A tyrosine set among aspartates marks the site studied here on a barnase inhibitor from an unclassified Streptomyces. The binder is a 63-residue minibinder that faces this acidic, largely helical surface with its strands and loops.

Target sequence: MTGATPEPGPHTATLHLDGVSDRAGFLDRCATDLGLPDWFGRNWDALADCLIDLSWWGEPTGYVLRVRGWAAFRKAAPEAAETAAAVLEDALAYWADSDTPLTVVYDPAD

Starting binder sequence: MIRIERERNMIRIFYIDDNGDEWLIRFYRFKKKGKDDWIYVRSLYKIVNGKRVFIERKKFIIR

Computed backbone of the complex, before any changes:
């Protein structure tokens, strides 16, 4: 049969937003915590395109993005949080009509 | 030279222009919850030494 084995189950990544209080901080954490490729230009459009790609995470059965510290981030930077939420929802919609759905889980702070 | 990869909701077009530069155009689509309209997105990348360089992205609705 095949000699390669895909990752068992979904790929999980965690976005840590502790101490993040603006757009630039959010995008920097996305770059580091999600392992975004080095061509990521640290803007909302680039983030949106990365989130509908996810090829650097291999070929899992799906994706799980855990977001820690969302409530504090939203309080500190409500406009950035609104945009971030919209970008995440677009990515969710893209993957929902696929064989590898994306799930976003908002966890309490560590 | 043109190479096309197709998926359910995405098309990737790789091509080499007259100057020998390699490009990637991505078209993808999605529907927001509770909406009938598809949102289409076109992204353009230049391929430099095997790596994508983001150029532009446009979003539009087709009814």

All structures and binding outcomes described here are computed, not measured. Each step mutates the best design so far, and its mutations are carried forward only if predicted binding improves.

The first step is Val41→Asn/Ser43→Asn/Lys51→Leu. On binder strand 4, Ser43 hydrogen-bonds to target Asp49 and Val41 has no stable partner, while Lys51 on strand 5 grazes target Asp38. Compared with the starting design, predicted binding is worse. The variant cannot be placed reliably on the target. Disturbing the serine's hydrogen bond is a possible cause, but the mutations are not separated.

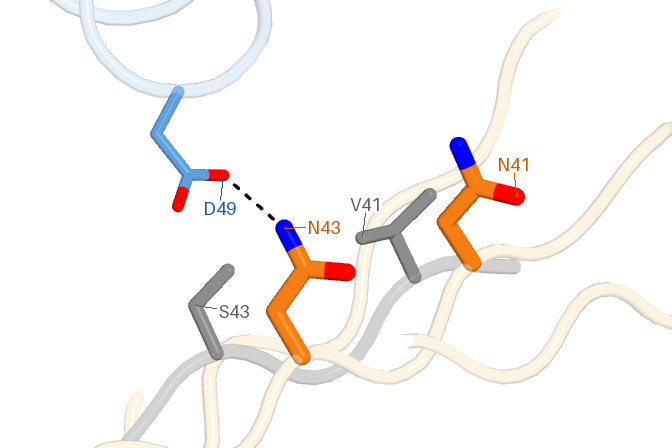
Ser43→Asn and Val41→Asn near target Asp49, with old side chains in gray, new ones in orange and target residues in blue. The close-ups each come from a single predicted structure, whose polar contacts are dashed; a bond that most other predictions lack is treated as absent in the text.

Met10→Asp replaces a loop residue that rests on target Ile52. The mutation is predicted to be neutral for binding and is not kept. The aspartate hydrogen-bonds to target Tyr94, and binder Arg26 now packs against target Ile52 and bonds to its backbone, while binder Arg8 loses its salt bridge to target Asp99. These gains and losses may cancel.

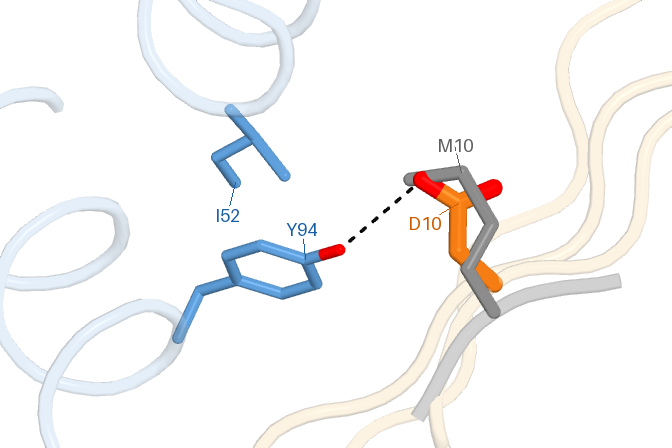
Met10→Asp with target Ile52 and Tyr94.

Phe30→Asp alters a strand 3 residue that lies against target Asp90, Ala93 and Tyr94. The modelled interaction loses much of its strength, and no dependable binding geometry emerges. The mutation probably costs nonpolar packing while bringing a negative charge close to target Asp90.

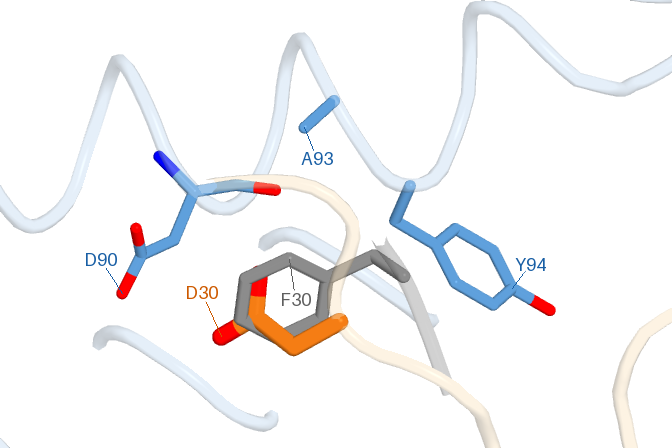
Phe30→Asp, laid onto the earlier design's pose, with target Asp90, Ala93 and Tyr94.

Arg8→Asn/Met10→Val/Phe30→Asn changes both of those packing residues along with loop residue Arg8, which bonds to the backbone of target Asp97 and pairs with Asp99. With these mutations, the binder is expected to bind far less strongly. Its placement is uncertain. A small polar residue at position 30 may be unsuitable even without a charge, although the other mutations could share the blame.

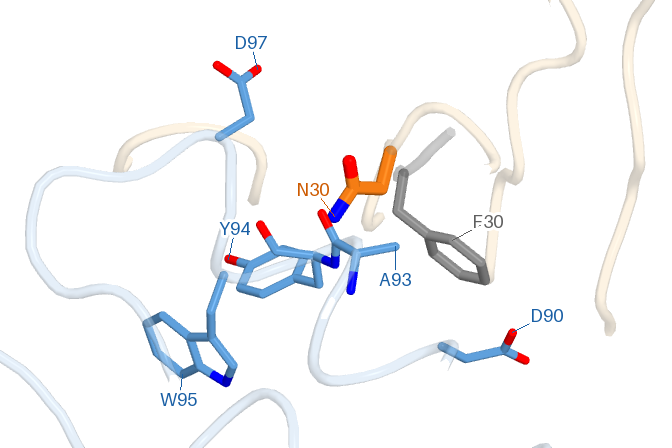
Phe30→Asn, laid onto the earlier design's pose, with target Asp90, Ala93, Tyr94, Trp95 and Asp97.

Arg8→Met alone removes the arginine that reaches target Asp97 and Asp99. The variant is predicted to perform on par with the starting design and is not adopted. Methionine only brushes target Asp97, which suggests that the arginine's bonds add little, as is common for polar contacts that compete with water.

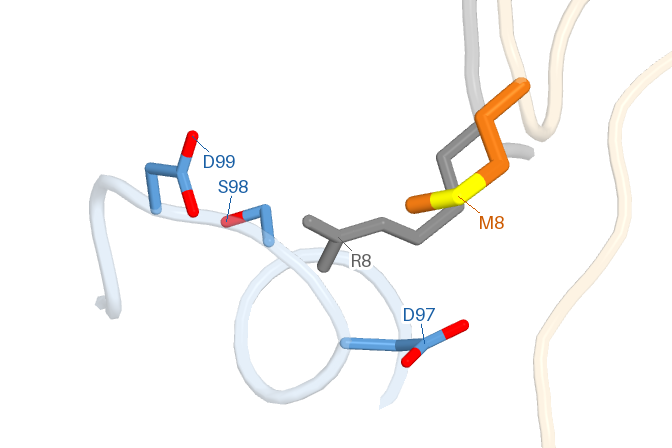
Arg8→Met with target Asp97, Ser98 and Asp99.

Met10→Val, now on its own, shortens the side chain lying on target Ile52. The computed comparison comes out worse, with no reliable model of the complex. Because aspartate is tolerated here, lost length or hydrophobicity is an incomplete explanation. Valine may fit the loop poorly because it branches near the backbone, and its side chain offers no compensating hydrogen bond.

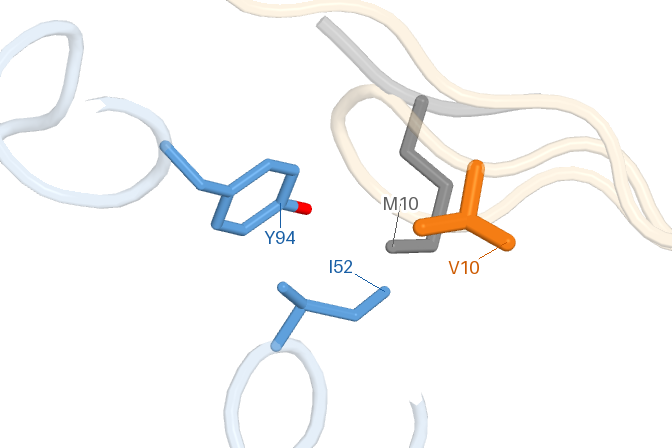
Met10→Val with target Ile52 and Tyr94.

Asn9→Leu/Lys32→Glu changes two loop residues: Asn9 hydrogen-bonds to the side chain and backbone of target Asp97, and Lys32 forms a salt bridge with target Asp90. The pair is predicted to be detrimental to binding. New contacts cannot be assigned, but a leucine side chain cannot hydrogen-bond and glutamate would probably repel Asp90, so either could contribute.

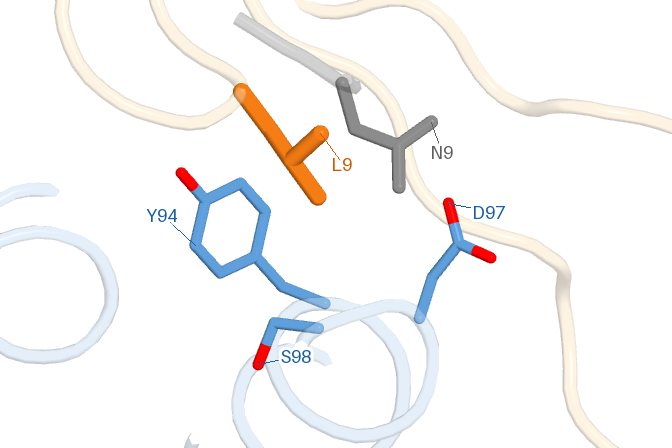
Asn9→Leu with target Tyr94, Asp97 and Ser98.

The next step is Tyr28→Lys/Ser43→Gly/Arg52→Met. Binder Tyr28, on strand 3, and Ser43 both hydrogen-bond to target Asp49, and the tyrosine ring lies against target Ile52 and Tyr94. Binder Arg52, on strand 5, rests on target Trp39 and pairs with Asp53. The predicted interaction weakens sharply, leaving no trustworthy pose. Removing polar bonds and packing together plausibly undermines the middle of the interface.

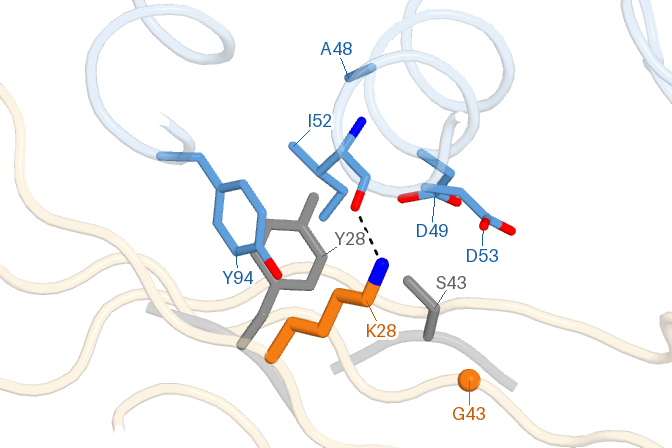
Tyr28→Lys and Ser43→Gly with target Ala48, Asp49, Ile52, Asp53 and Tyr94.

Asn9→Phe/Phe30→Leu/Phe54→Val replaces the asparagine bonded to target Asp97, the ring covering target Asp90, Ala93 and Tyr94, and a strand 5 ring resting on target Asp45. So mutated, the binder is expected to bind much less strongly. The complex is too uncertain to interpret, and the loss cannot be assigned to any one mutation.

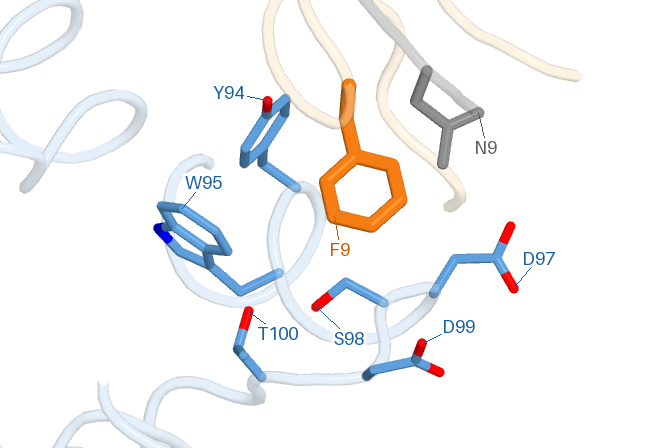
Asn9→Phe with target Tyr94, Trp95 and Asp97 through Thr100.

Arg26→Tyr/Lys59→Arg is also made on the starting design. Arg26, on strand 3, only skims target Asp49, Ile52 and Asp53, and Lys59, on strand 5, pairs with target Asp90. The variant performs better in the prediction and becomes the best design so far. Tyr26 packs against target Asp49 and Asp53 and hydrogen-bonds to the latter, while Arg59 keeps the salt bridge. Binder Lys51 also gains a bond to the backbone of target Asp38. The tyrosine's closer fit is a plausible reason, though it is not tested alone.

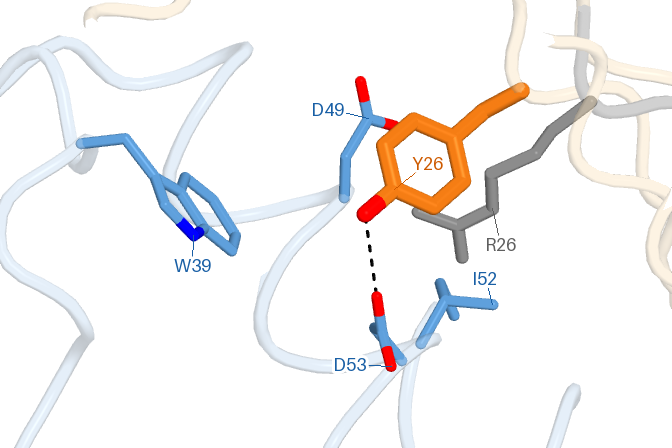
Arg26→Tyr with target Trp39, Asp49, Ile52 and Asp53.

Met10→Gly/Tyr45→Glu follows on this new background. Met10 touches target Ile52 and Tyr94, while Tyr45, on strand 4, lies against target Ala46 and Asp49 and hydrogen-bonds to the latter. Relative to the best design so far, predicted binding is far worse, and no settled pose results. Glutamate probably repels Asp49, and glycine may loosen the loop as well as giving up packing.

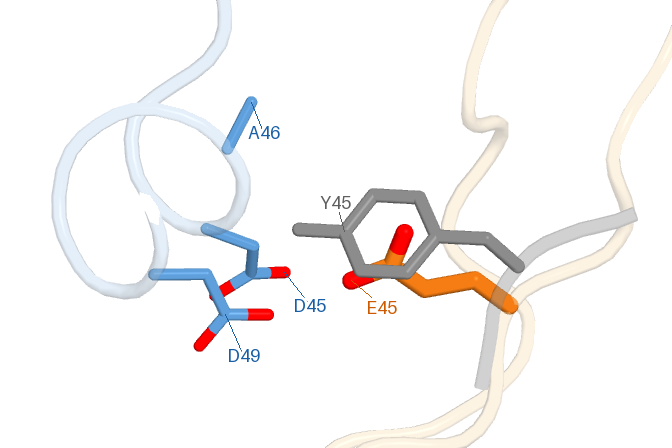
Tyr45→Glu with target Asp45, Ala46 and Asp49.

Tyr28→His/Trp38→Lys changes the tyrosine spanning target Asp49, Ile52 and Tyr94, and a loop tryptophan in marginal contact with target Asp97. The pair is predicted to be strongly detrimental. His28 keeps the packing but loses the hydrogen bond to Asp49, Lys38 finds no lasting partner, and contacts shift along binder residues 8 to 10. Histidine may be too short to replace the tyrosine hydroxyl, although losing the tryptophan could also matter.

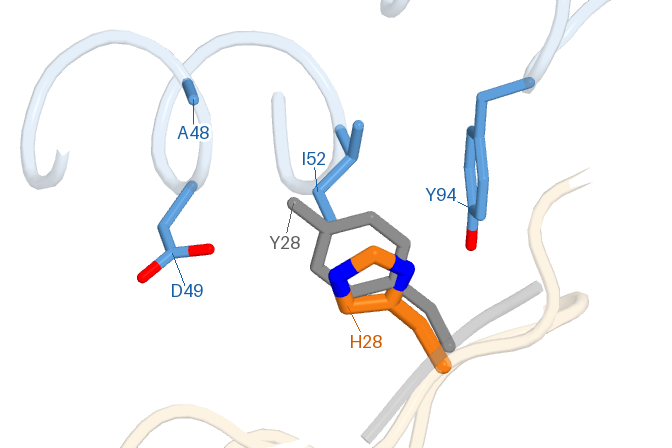
Tyr28→His with target Ala48, Asp49, Ile52 and Tyr94.

Phe30→Asp/Lys32→Asp replaces the ring on target Asp90, Ala93 and Tyr94 and the lysine paired with Asp90. The modelled interaction loses strength against the best design so far. Asp30 touches only target Tyr94, Asp32 makes no persistent contact, and binder Asn9 leaves target Asp97 for the backbone of Ile52. Lost packing and repulsion from Asp90 are again likely causes.

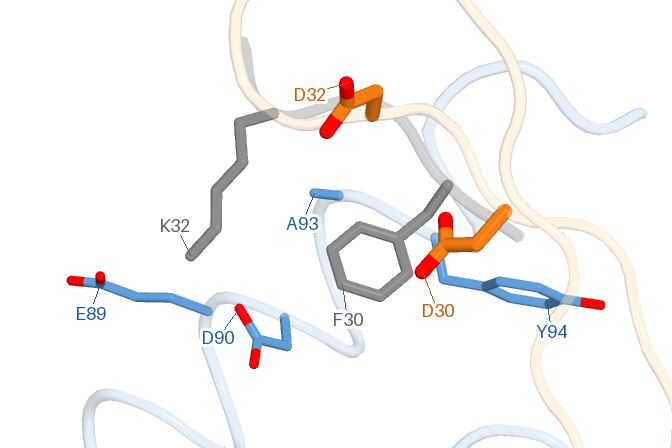
Phe30→Asp and Lys32→Asp with target Glu89, Asp90, Ala93 and Tyr94.

Lys32→Tyr changes only the lysine paired with target Asp90. With this mutation, the binder is expected to bind more strongly, and it is carried forward. Tyr32 hydrogen-bonds to target Asp90 and rests on Ala93. The gain belongs to this single mutation, probably because tyrosine keeps a polar link to the carboxylate while adding nonpolar contact with the helix.

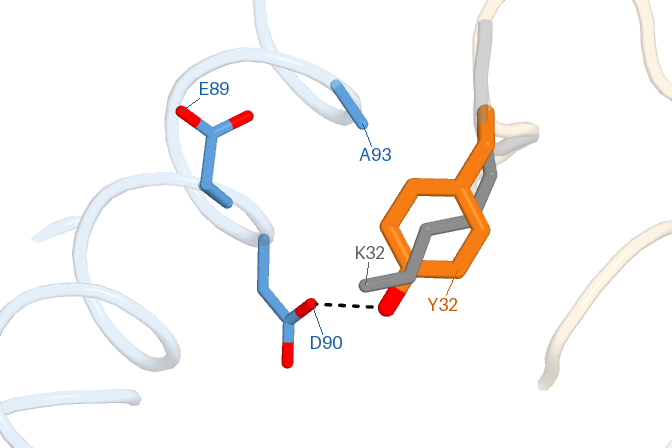
Lys32→Tyr with target Glu89, Asp90 and Ala93.

In Phe30→Leu/Lys31→Arg/Tyr40→Phe, the old Phe30 covers target Asp90, Ala93 and Tyr94, loop residue Lys31 grazes Ala93, and Tyr40 on strand 4 has no regular target contact. Predicted performance matches the best design so far, and the set is not kept. Leu30 reaches the same target residues, and the other two positions remain peripheral. Elsewhere, binder Arg29 pairs with target Asp97 as binder Asn9 loses a bond to it, and binder Met10 gains contacts. Position 30 appears not to require an aromatic ring.

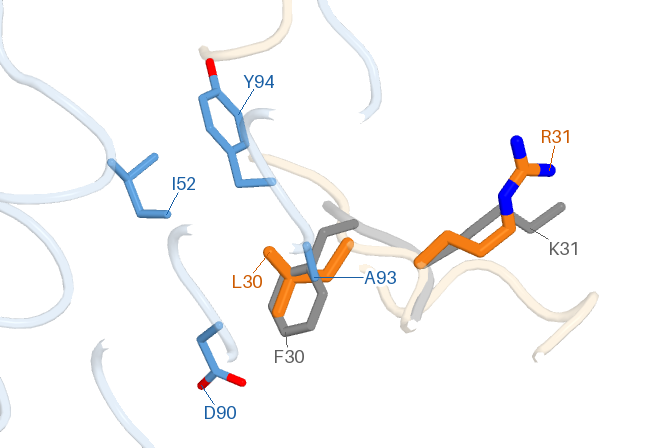
Phe30→Leu and Lys31→Arg with target Ile52, Asp90, Ala93 and Tyr94.

Arg8→Met/Arg59→Asp removes the arginine at target Asp97 and Asp99 and the one paired with target Asp90. The computed result is worse than for the best design so far. Met8 makes only glancing contact with Asp97, and Asp59 has no stable partner. Since Arg8→Met is neutral in the starting design, charge reversal at position 59 is the likelier cause.

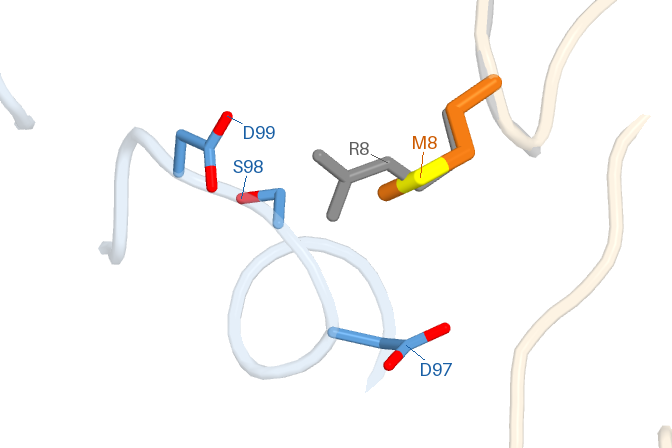
Arg8→Met with target Asp97, Ser98 and Asp99.

Arg8→Lys/Phe30→Leu/Trp38→Phe changes the arginine at target Asp97 and Asp99, the ring on target Asp90, Ala93 and Tyr94, and the tryptophan that brushes Asp97. The set is predicted to be beneficial and is carried forward. Phe38 packs against target Asp97, Leu30 retains Asp90 and Tyr94, and Lys8 just reaches target Thr100. Binder Met10 gains packing with target Ile52 and Asp53, as does binder Tyr26 with Ile52, although binder Asn9 loses a bond to Asp97. Closer overall seating may explain the gain, which no single mutation can claim.

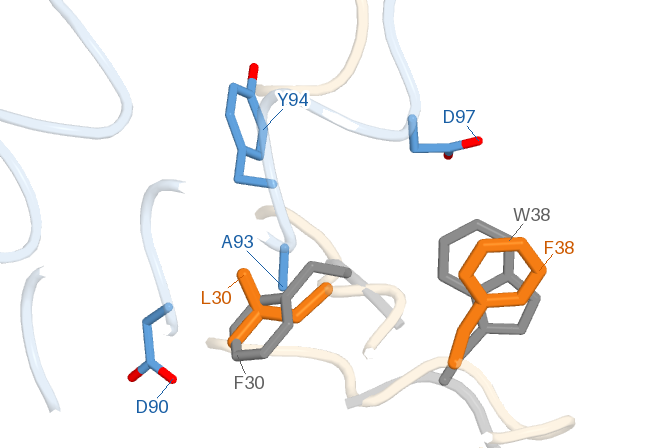
Phe30→Leu and Trp38→Phe with target Asp90, Ala93, Tyr94 and Asp97.

Leu30→Tyr/Gly50→Arg replaces the leucine on target Asp90 and Tyr94 and a loop glycine at the fringe of target Trp39. The predicted interaction loses strength. Tyr30 adds a hydrogen bond to target Asp90 and contact with Ala93, and Arg50 stays marginal. However, binder Met10, Arg29 and Tyr45 lose their contacts with target Asp53, Asp97 and the Asp45 backbone, respectively. A local gain may therefore come at the expense of fit elsewhere.

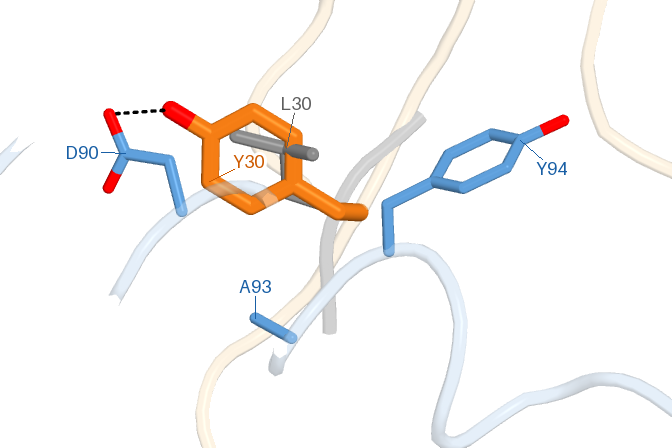
Leu30→Tyr with target Asp90, Ala93 and Tyr94.

Lys8→Asp/Met10→Val/Lys31→Glu alters three loop residues. Lys8 skims target Thr100, Met10 lies on target Ile52, Asp53 and Tyr94, and Lys31 grazes target Ala93 and Asp97. The variant is predicted to perform far worse than the best design so far. Asp8 hardly engages the target, and Val10 loses Asp53 while bonding to Tyr94 through its backbone. Glu31 makes a backbone hydrogen bond with target Ala93 but brings its charge close to Asp97. Repulsion probably adds to the penalty already seen for valine.

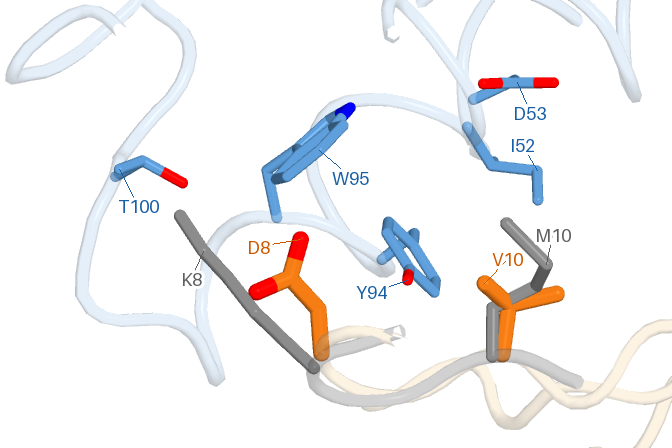
Met10→Val and Lys8→Asp with target Ile52, Asp53, Tyr94, Trp95 and Thr100.

The best design overall carries Arg8→Lys/Arg26→Tyr/Phe30→Leu/Lys32→Tyr/Trp38→Phe/Lys59→Arg. It is predicted to bind far better than the starting design, and its interface is modelled with confidence.

Final binder sequence: MIRIEREKNMIRIFYIDDNGDEWLIYFYRLKYKGKDDFIYVRSLYKIVNGKRVFIERKRFIIR

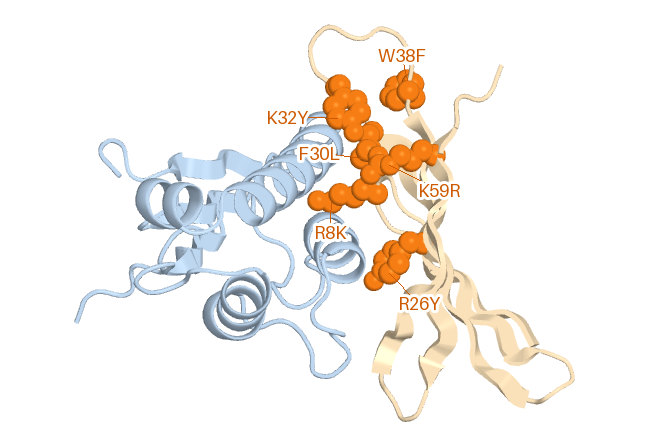
The final complex, with the target in pale blue, the binder in pale orange and side chains that differ from the start as orange spheres.

The predictions favor a binder that combines packing with hydrogen bonds to the target's carboxylates. At the center, binder Tyr28, Ser43 and Tyr45 bond to target Asp49, while binder Met10 and Tyr28 cover target Ile52 and Tyr94. Tyrosines at binder positions 26 and 32 extend this pattern to target Asp53 and Asp90, with the clearest evidence at 32. Position 30 suits a nonpolar residue, leucine or phenylalanine. Around these, binder Arg57 pairs with target Asp45 and Asp49, a positive residue at 59 pairs with target Asp90, and binder Phe38 and Phe54 rest on target Asp97 and Asp45, respectively. The arginine at binder position 8 appears dispensable.

The predictions disfavor aspartate at binder position 30 and valine at 10. On the weaker evidence of combined mutations, they also disfavor acidic residues at 31, 32, 45 and 59, and the loss of side chains that hydrogen-bond to target Asp49.